The target is an SRPBCC family protein from a Myxococcales bacterium, or possibly a single domain of that protein. The binder was a helical miniprotein of 70 residues.

Target sequence: MATVIDSEAGRVWRALTDPSEIVAWDERMLAPADDLSRYPFSGQHVRWRYRLGSVQLVMHDRPLEIDPPRHLRSRINTGSMGYERTFNLQPESPQRTLLSMRLVSPNSIPLLGETIDRFDVRQMATEQVDSTLHAVQKWCEEHP

Starting binder: FILEFLFRKAERLPKSSLSKAEKQKAKKQILKDFKKFRKYMKKQGKYDKDAKEDYKNIYKAMKKIFKKIN

Backbone model:
Amino acid sequence: MATVIDSEAGRVWRALTDPSEIVAWDERMLAPADDLSRYPFSGQHVRWRYRLGSVQLVMHDRPLEIDPPRHLRSRINTGSMGYERTFNLQPESPQRTLLSMRLVSPNSIPLLGETIDRFDVRQMATEQVDSTLHAVQKWCEEHP
Amino acid sequence: FILEFLFRKAERLPKSSLSKAEKQKAKKQILKDFKKFRKYMKKQGKYDKDAKEDYKNIYKAMKKIFKKIN
């Protein structure tokens, strides 16, 4: 899934990688739980305090591939089986960037019970990607 | 995703158009699936201090939400 942001790639990159901005635009990201002074670098492992409704969780964030200002792939775990999240930034013009986001789950996700519908889980993931892209877009366009 | 999926199901259940009997059945199934997933994660060696606290907090929050079922 992708969205067009009326900002330069460097601006969008900073929104995705500066911890103070991440906390500002992502309502679910409450605060760093580790020292993020060099975030992100490949092989780093950091923790965030993360909100799920009324519950506060610990999110584990492991940047894997980083090519500023174009590409960020990370391993994310929130007390469950993890997933990989990839951001790609493609400049369309000097003041316009195509931001794409993809989530990839392990192929061996177990079907554990009658409540868990694989299609509904995919729909929830799609909604999360969509809301994230729009939050970043709004943030960058409101804070050039 | 599995924990967020189960928690969102729990959040939506009291407000749903299901009957009270159907809500109680769904509540029991959500809790059963939560416990099954937790047991699976323990077997995988993925139940560290952070995970234990997260599962405890999610469970408590779901129980509080389920008190709203009429």

The site on the target combines a helical face carrying Asp120, Val121, Met124 and Glu127 with a stretch of strand around Gln56, Leu57 and Val58. It also takes in loops, including a short one at Gly79, Ser80 and Met81 and a longer one from Leu111 to Ile116.

All structures and binding outcomes here were computed, and none has been measured. Each mutant was made from the best design up to that point, called the template, and compared with it. Mutations always refer to the binder.

## Phe5→Ile and Ile30→Leu

Set against the starting design, the Phe5→Ile, Ile30→Leu mutant was predicted to be a stronger binder. In helix 1, Ile5 kept the old ring's contacts with the target's Ile116, Asp120, Val121 and Met124, giving up Thr115. Leu30, in helix 2, settled against Thr115, which isoleucine had only grazed. The binder's Arg8 also gained a salt bridge to Glu127, and its Lys9 a hydrogen bond to the Thr115 backbone. A smaller side chain may have let helix 1 seat better, though neither mutation can take sole credit. This became the template.

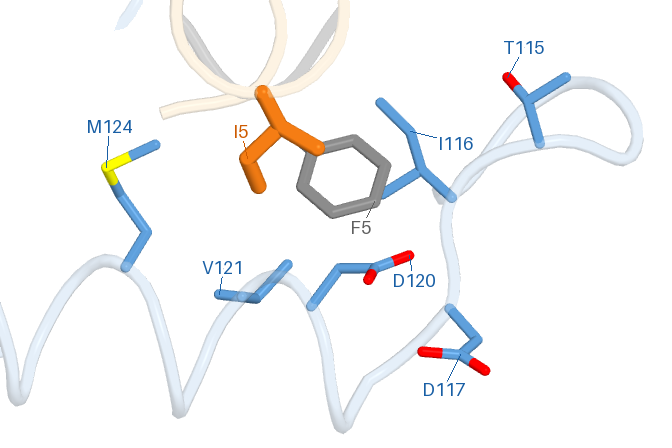
Phe5→Ile beside the target's Ile116, Asp120, Val121 and Met124, with the old side chain gray, the new one orange and target residues blue. Throughout, dashed lines are the polar contacts of just the one model drawn; the text goes by what most predictions agree on, which may be fewer bonds.

## Ile2→Phe and Asp33→Leu

After Ile2→Phe and Asp33→Leu, the binder likely bound far more loosely. Phe2, at the start of helix 1, kept the target's Ile109 and Ile116 and added Leu112. In helix 2, however, Asp33 had hydrogen-bonded to Thr115 and to the target backbone at Glu114 and Thr115, whereas Leu33 made no lasting contact. Leucine cannot replace a carboxylate as a hydrogen-bond partner, which makes it the likelier culprit.

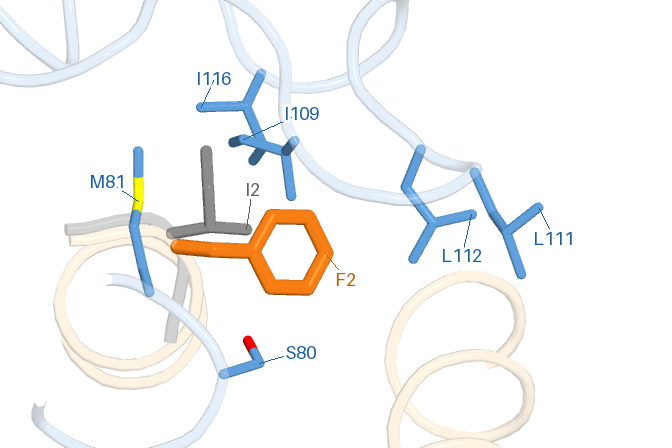
Ile2→Phe with the target's Ile109, Leu112 and Ile116.

## Phe7→Leu and Asp54→Gln

Predicted affinity after Phe7→Leu and Asp54→Gln stood below the template's. Leu7, in helix 1, still touched the target's Leu52 and Val55. Gln54, in helix 3, still lay against Leu57 and hydrogen-bonded to the Val58 backbone. With those partners preserved, the contacts offer little explanation, although the binder's Phe37 lost Met81 and its Asp50 lost Val58.

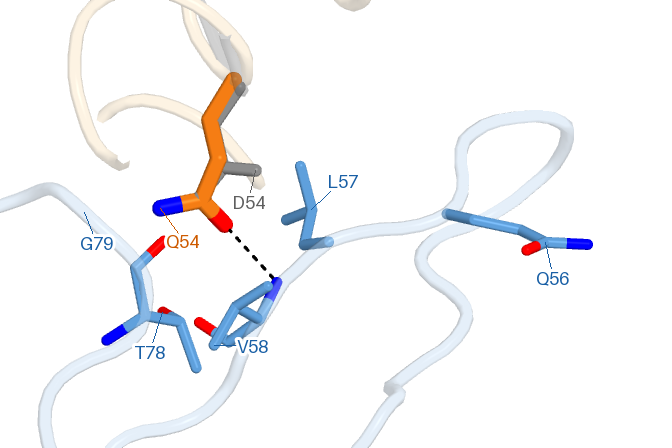
Asp54→Gln with the target's Gln56, Leu57 and Val58.

## Leu3→Glu

Leu3→Glu probably made no difference to predicted binding. This helix 1 position traded packing against the target's Gly79 for a hydrogen bond to the Ser80 backbone, while the binder's Arg8 lost its salt bridge. Exposed loop backbone can apparently accommodate either a greasy or a polar neighbor here. The template kept leucine.

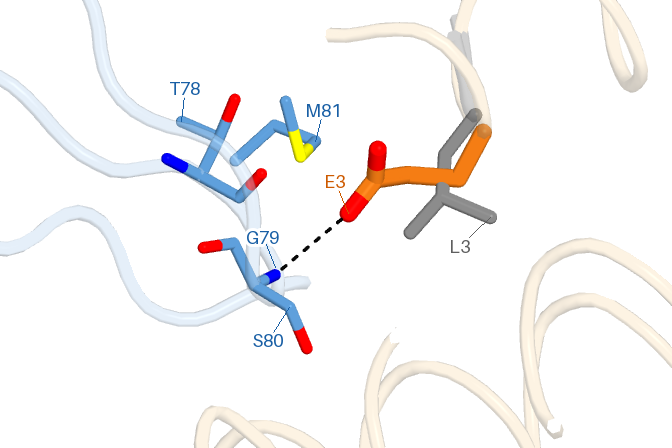
Leu3→Glu with the target's Gly79, Ser80 and Met81.

## Leu3→Phe and Phe37→Leu

For the Leu3→Phe, Phe37→Leu mutant, modelled binding deteriorated. Phe3 spread across the target's Gly79 and Ser80, while position 37, in helix 2, switched from Met81 to Ser80. The binder's Gln29 and Leu30 both came away from Thr115. Moving the aromatic bulk may have shifted helix 2 off the long loop, but either mutation could be responsible.

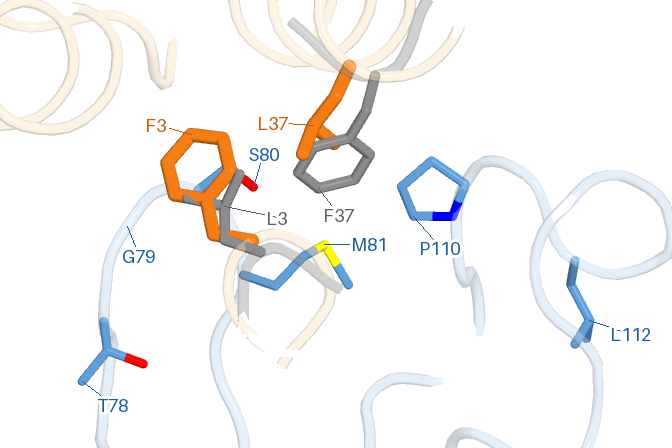
Leu3→Phe and Phe37→Leu with the target's Gly79, Ser80, Met81 and Leu112.

## Tyr40→Met

The Tyr40→Met change seemed to help predicted binding. Tyrosine, in helix 2, had rested on the target's Pro110 and Leu112, whereas methionine only brushed Leu111. The gain appeared a turn away, where the binder's Phe37 now met Leu112, Gly113 and Ile116. Replacing a rigid ring with a flexible chain plausibly let the loop close around that neighbor. Met40 joined the template.

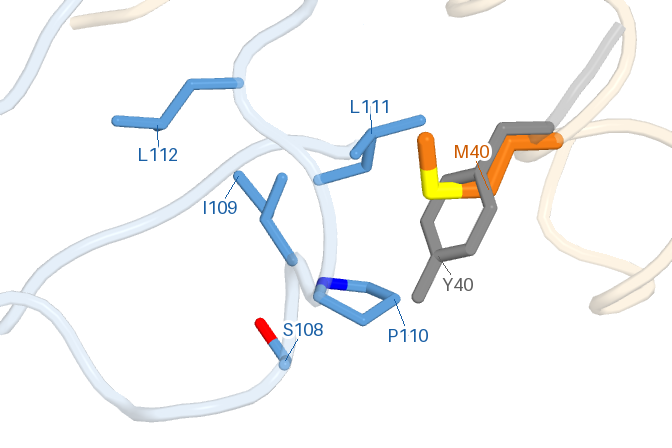
Tyr40→Met with the target's Pro110, Leu111 and Leu112.

## Asp54→Asn

The Asp54→Asn mutant was computed to be about equivalent to the template. Asparagine kept the contacts with the target's Leu57 and Val58 and, having an amide that can donate hydrogen bonds, added one to the Thr78 backbone. The binder's Asn57 also bonded to the Gln56 backbone. Several binder residues lost Met81, perhaps offsetting these gains, and the template was unchanged.

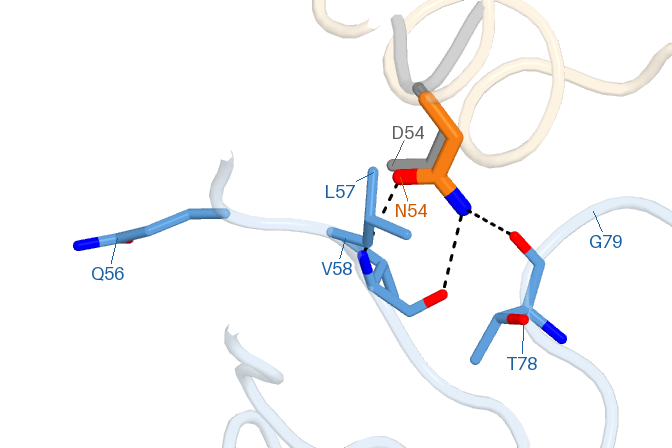
Asp54→Asn with the target's Leu57, Val58 and Thr78.

## Met41→Ala and Ala51→Ile

With Met41→Ala and Ala51→Ile, the binder was expected to bind more loosely. Met41, in helix 2, had covered the target's Ser80 and Met81, but alanine scarcely reached the loop. Ile51, in helix 3, touched Ser80 as well as Gly79, and the binder's Lys46 lost a backbone hydrogen bond to Ser80. Lost packing at one position or crowding at the other could account for the result.

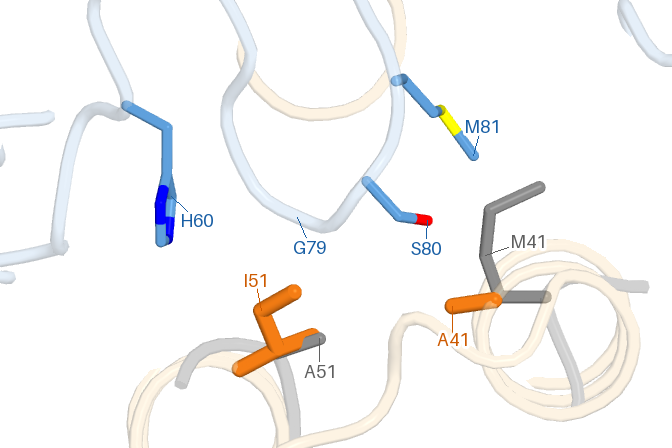
Met41→Ala and Ala51→Ile with the target's Gly79, Ser80 and Met81.

## Phe7→Tyr and Ile58→Val

Modelled affinity after Phe7→Tyr and Ile58→Val fell below the template's. Tyr7 kept the target's Leu52 and Val55, reached Gly53 and hydrogen-bonded to Ser54. Val58, in helix 3, only skimmed Leu57, against which isoleucine had packed, and the binder's Arg8 lost Met124 and Glu127. Hydrogen bonds near solvent often gain little because they replace bonds to water, so they may not have repaid the lost packing.

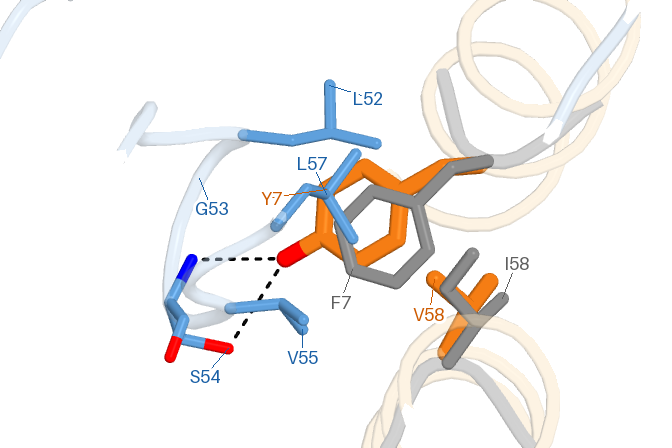
Phe7→Tyr and Ile58→Val with the target's Leu52, Ser54, Val55 and Leu57.

## Lys36→Leu and Ala51→Ile

Together, Lys36→Leu and Ala51→Ile probably impaired binding in the model. Leu36, in helix 2, found the target's Leu112 where lysine had no stable partner, a reasonable hydrophobic match. Yet Ile51 hardly touched Gly79, and the binder's Leu3 and Phe37 lost Met81. Suspicion fell on Ile51, which this mutant shared with the earlier Met41→Ala pair.

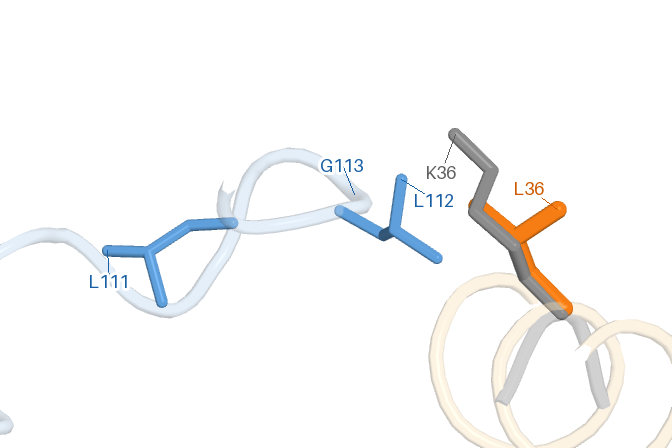
Lys36→Leu with the target's Leu111, Leu112 and Gly113.

## Glu11→Arg and Leu30→Ser

For the Glu11→Arg, Leu30→Ser mutant, predicted binding declined. Position 11, in helix 1, made only glancing contact near the target's Gly53 with either charge. Leu30 had packed against Thr115, and the small, polar serine gave up most of that contact. Serine is also a poorer helix former, so it is the more plausible cause, though it was not tested alone.

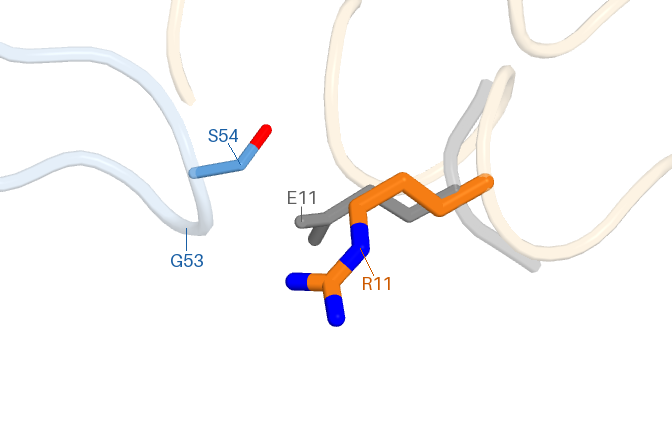
Glu11→Arg with the target's Gly53 and Ser54.

## Ala51→Ile

On its own, Ala51→Ile appeared to hurt predicted binding badly. Both side chains sat against the target's Gly79, so the extra bulk bought no new partner. The binder's Leu3, Phe37 and Met41 all lost Met81, but they had also done so with Asp54→Asn at no apparent cost. More likely, a branched side chain fitted poorly where helix 3 approached the glycine. This mutation could therefore explain both earlier pairs that contained it.

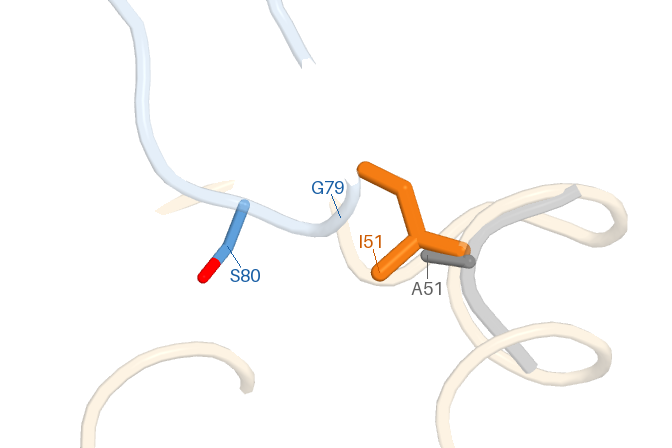
Ala51→Ile with the target's Gly79 and Ser80.

## Phe1→Met and Asp54→Asn

Compared with the template, the Phe1→Met, Asp54→Asn mutant was a stronger binder by prediction. At the binder's N-terminus, Met1 kept the target's Tyr83, Met124 and Ala125 but let go of Leu103 and Gln128. Asn54 again bonded to the Thr78 backbone, and the binder's Asn57 to that of Gln56. Because Asp54→Asn alone had been neutral, the gain points to Met1 or to the combination. Methionine may fit this hydrophobic patch more easily, though its contacts alone do not show why. Both mutations entered the template.

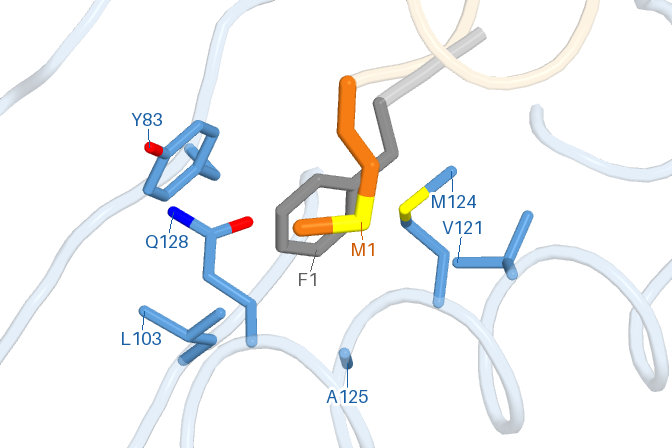
Phe1→Met with the target's Tyr83, Leu103, Met124, Ala125 and Gln128.

## Ile5→Phe and Asn57→Arg

After Ile5→Phe and Asn57→Arg, modelled binding was likely looser. Arg57, in helix 3, preserved the hydrogen bond to the target's Gln56 backbone. The restored Phe5 missed Val121, while the binder's Ile2 and Lys9 lost Ile116 and its Asp33 lost the bond to the Glu114 backbone. This fits the idea that a ring at position 5 disturbs its neighbors, although arginine may have contributed.

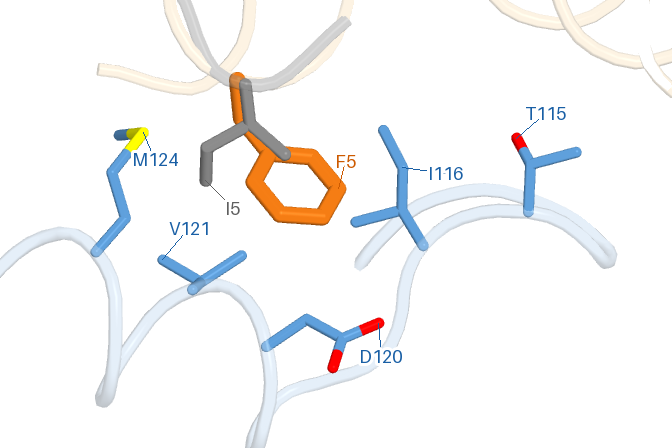
Ile5→Phe with the target's Ile116, Asp120, Val121 and Met124.

## Gln29→Leu

Expected affinity after Gln29→Leu stood level with the template's. Both side chains, in helix 2, lay at the fringe of the target's Glu114 and Thr115. A hydrophobic residue presumably had little to bury there, and glutamine stayed.

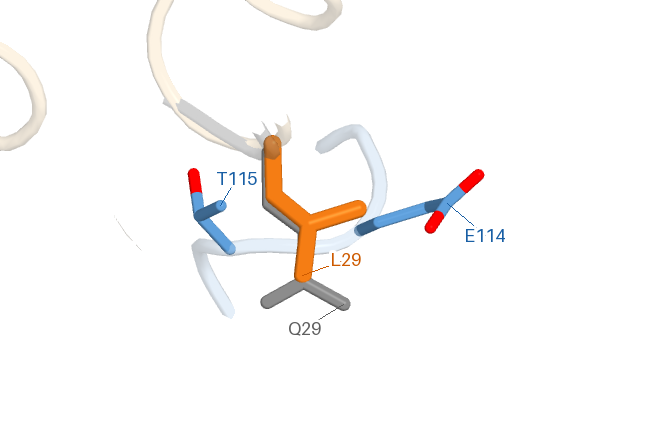
Gln29→Leu with the target's Glu114 and Thr115.

## Ile5→Val and Arg8→Gln

Ile5→Val with Arg8→Gln probably left computed binding as it was. Valine reached the same target residues as isoleucine. Gln8, in helix 1, stayed against Met124 but lost the salt bridge to Glu127. As with Leu3→Glu, that bridge seemed dispensable, though new contacts from the binder's Glu4, Leu6 and Glu11 may have compensated. Neither mutation was kept.

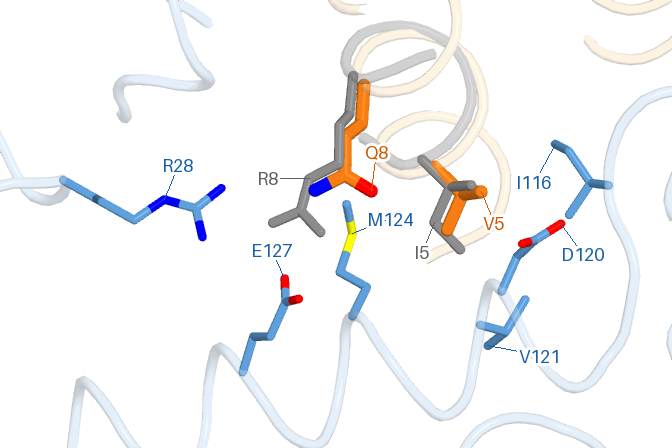
Ile5→Val and Arg8→Gln with the target's Ile116, Val121, Met124 and Glu127.

## What the predictions favor

The best design carried Phe1→Met, Phe5→Ile, Ile30→Leu, Tyr40→Met and Asp54→Asn. It had a confidently modelled interface and was predicted to bind far better than the starting design.

Final binder: MILEILFRKAERLPKSSLSKAEKQKAKKQLLKDFKKFRKMMKKQGKYDKDAKENYKNIYKAMKKIFKKIN

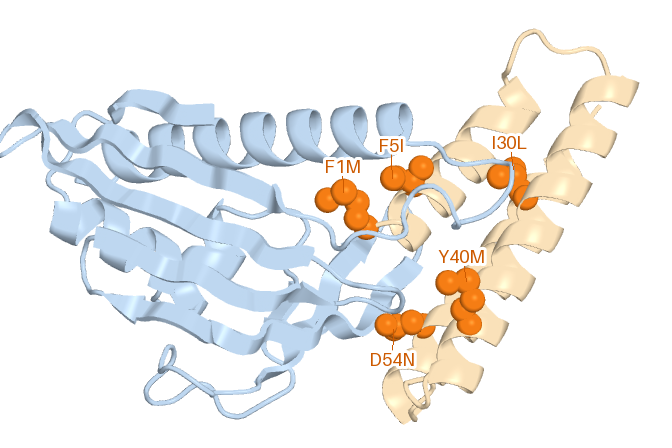
The whole final complex, with the target pale blue, the binder pale orange and the side chains that differ from the start as orange spheres.

The predictions favor moderately sized hydrophobic side chains against the target's helix: methionine at binder position 1, by Tyr83 and Met124, and isoleucine or valine at position 5, by Ile116 and Val121. Along the long loop, they favor Asp33 bonding to the backbone, Leu30 against Thr115 and Phe37 against Leu112 and Ile116, with methionine rather than tyrosine at position 40.

At the target's strands, the favored designs kept the binder's Phe7 and Ile58 on Leu52, Val55 and Leu57, with asparagine or aspartate at position 54 bonding to the backbone. Most of these preferences come from paired mutations and remain tentative, while positions 3, 8 and 29 appeared tolerant.

The clearest thing to avoid is bulk at position 51, where alanine suited the approach to the target's Gly79. Removing the carboxylate at position 33 or restoring a ring at position 5 also looks risky, and extra peripheral hydrogen bonds appear to be a poor trade for close packing.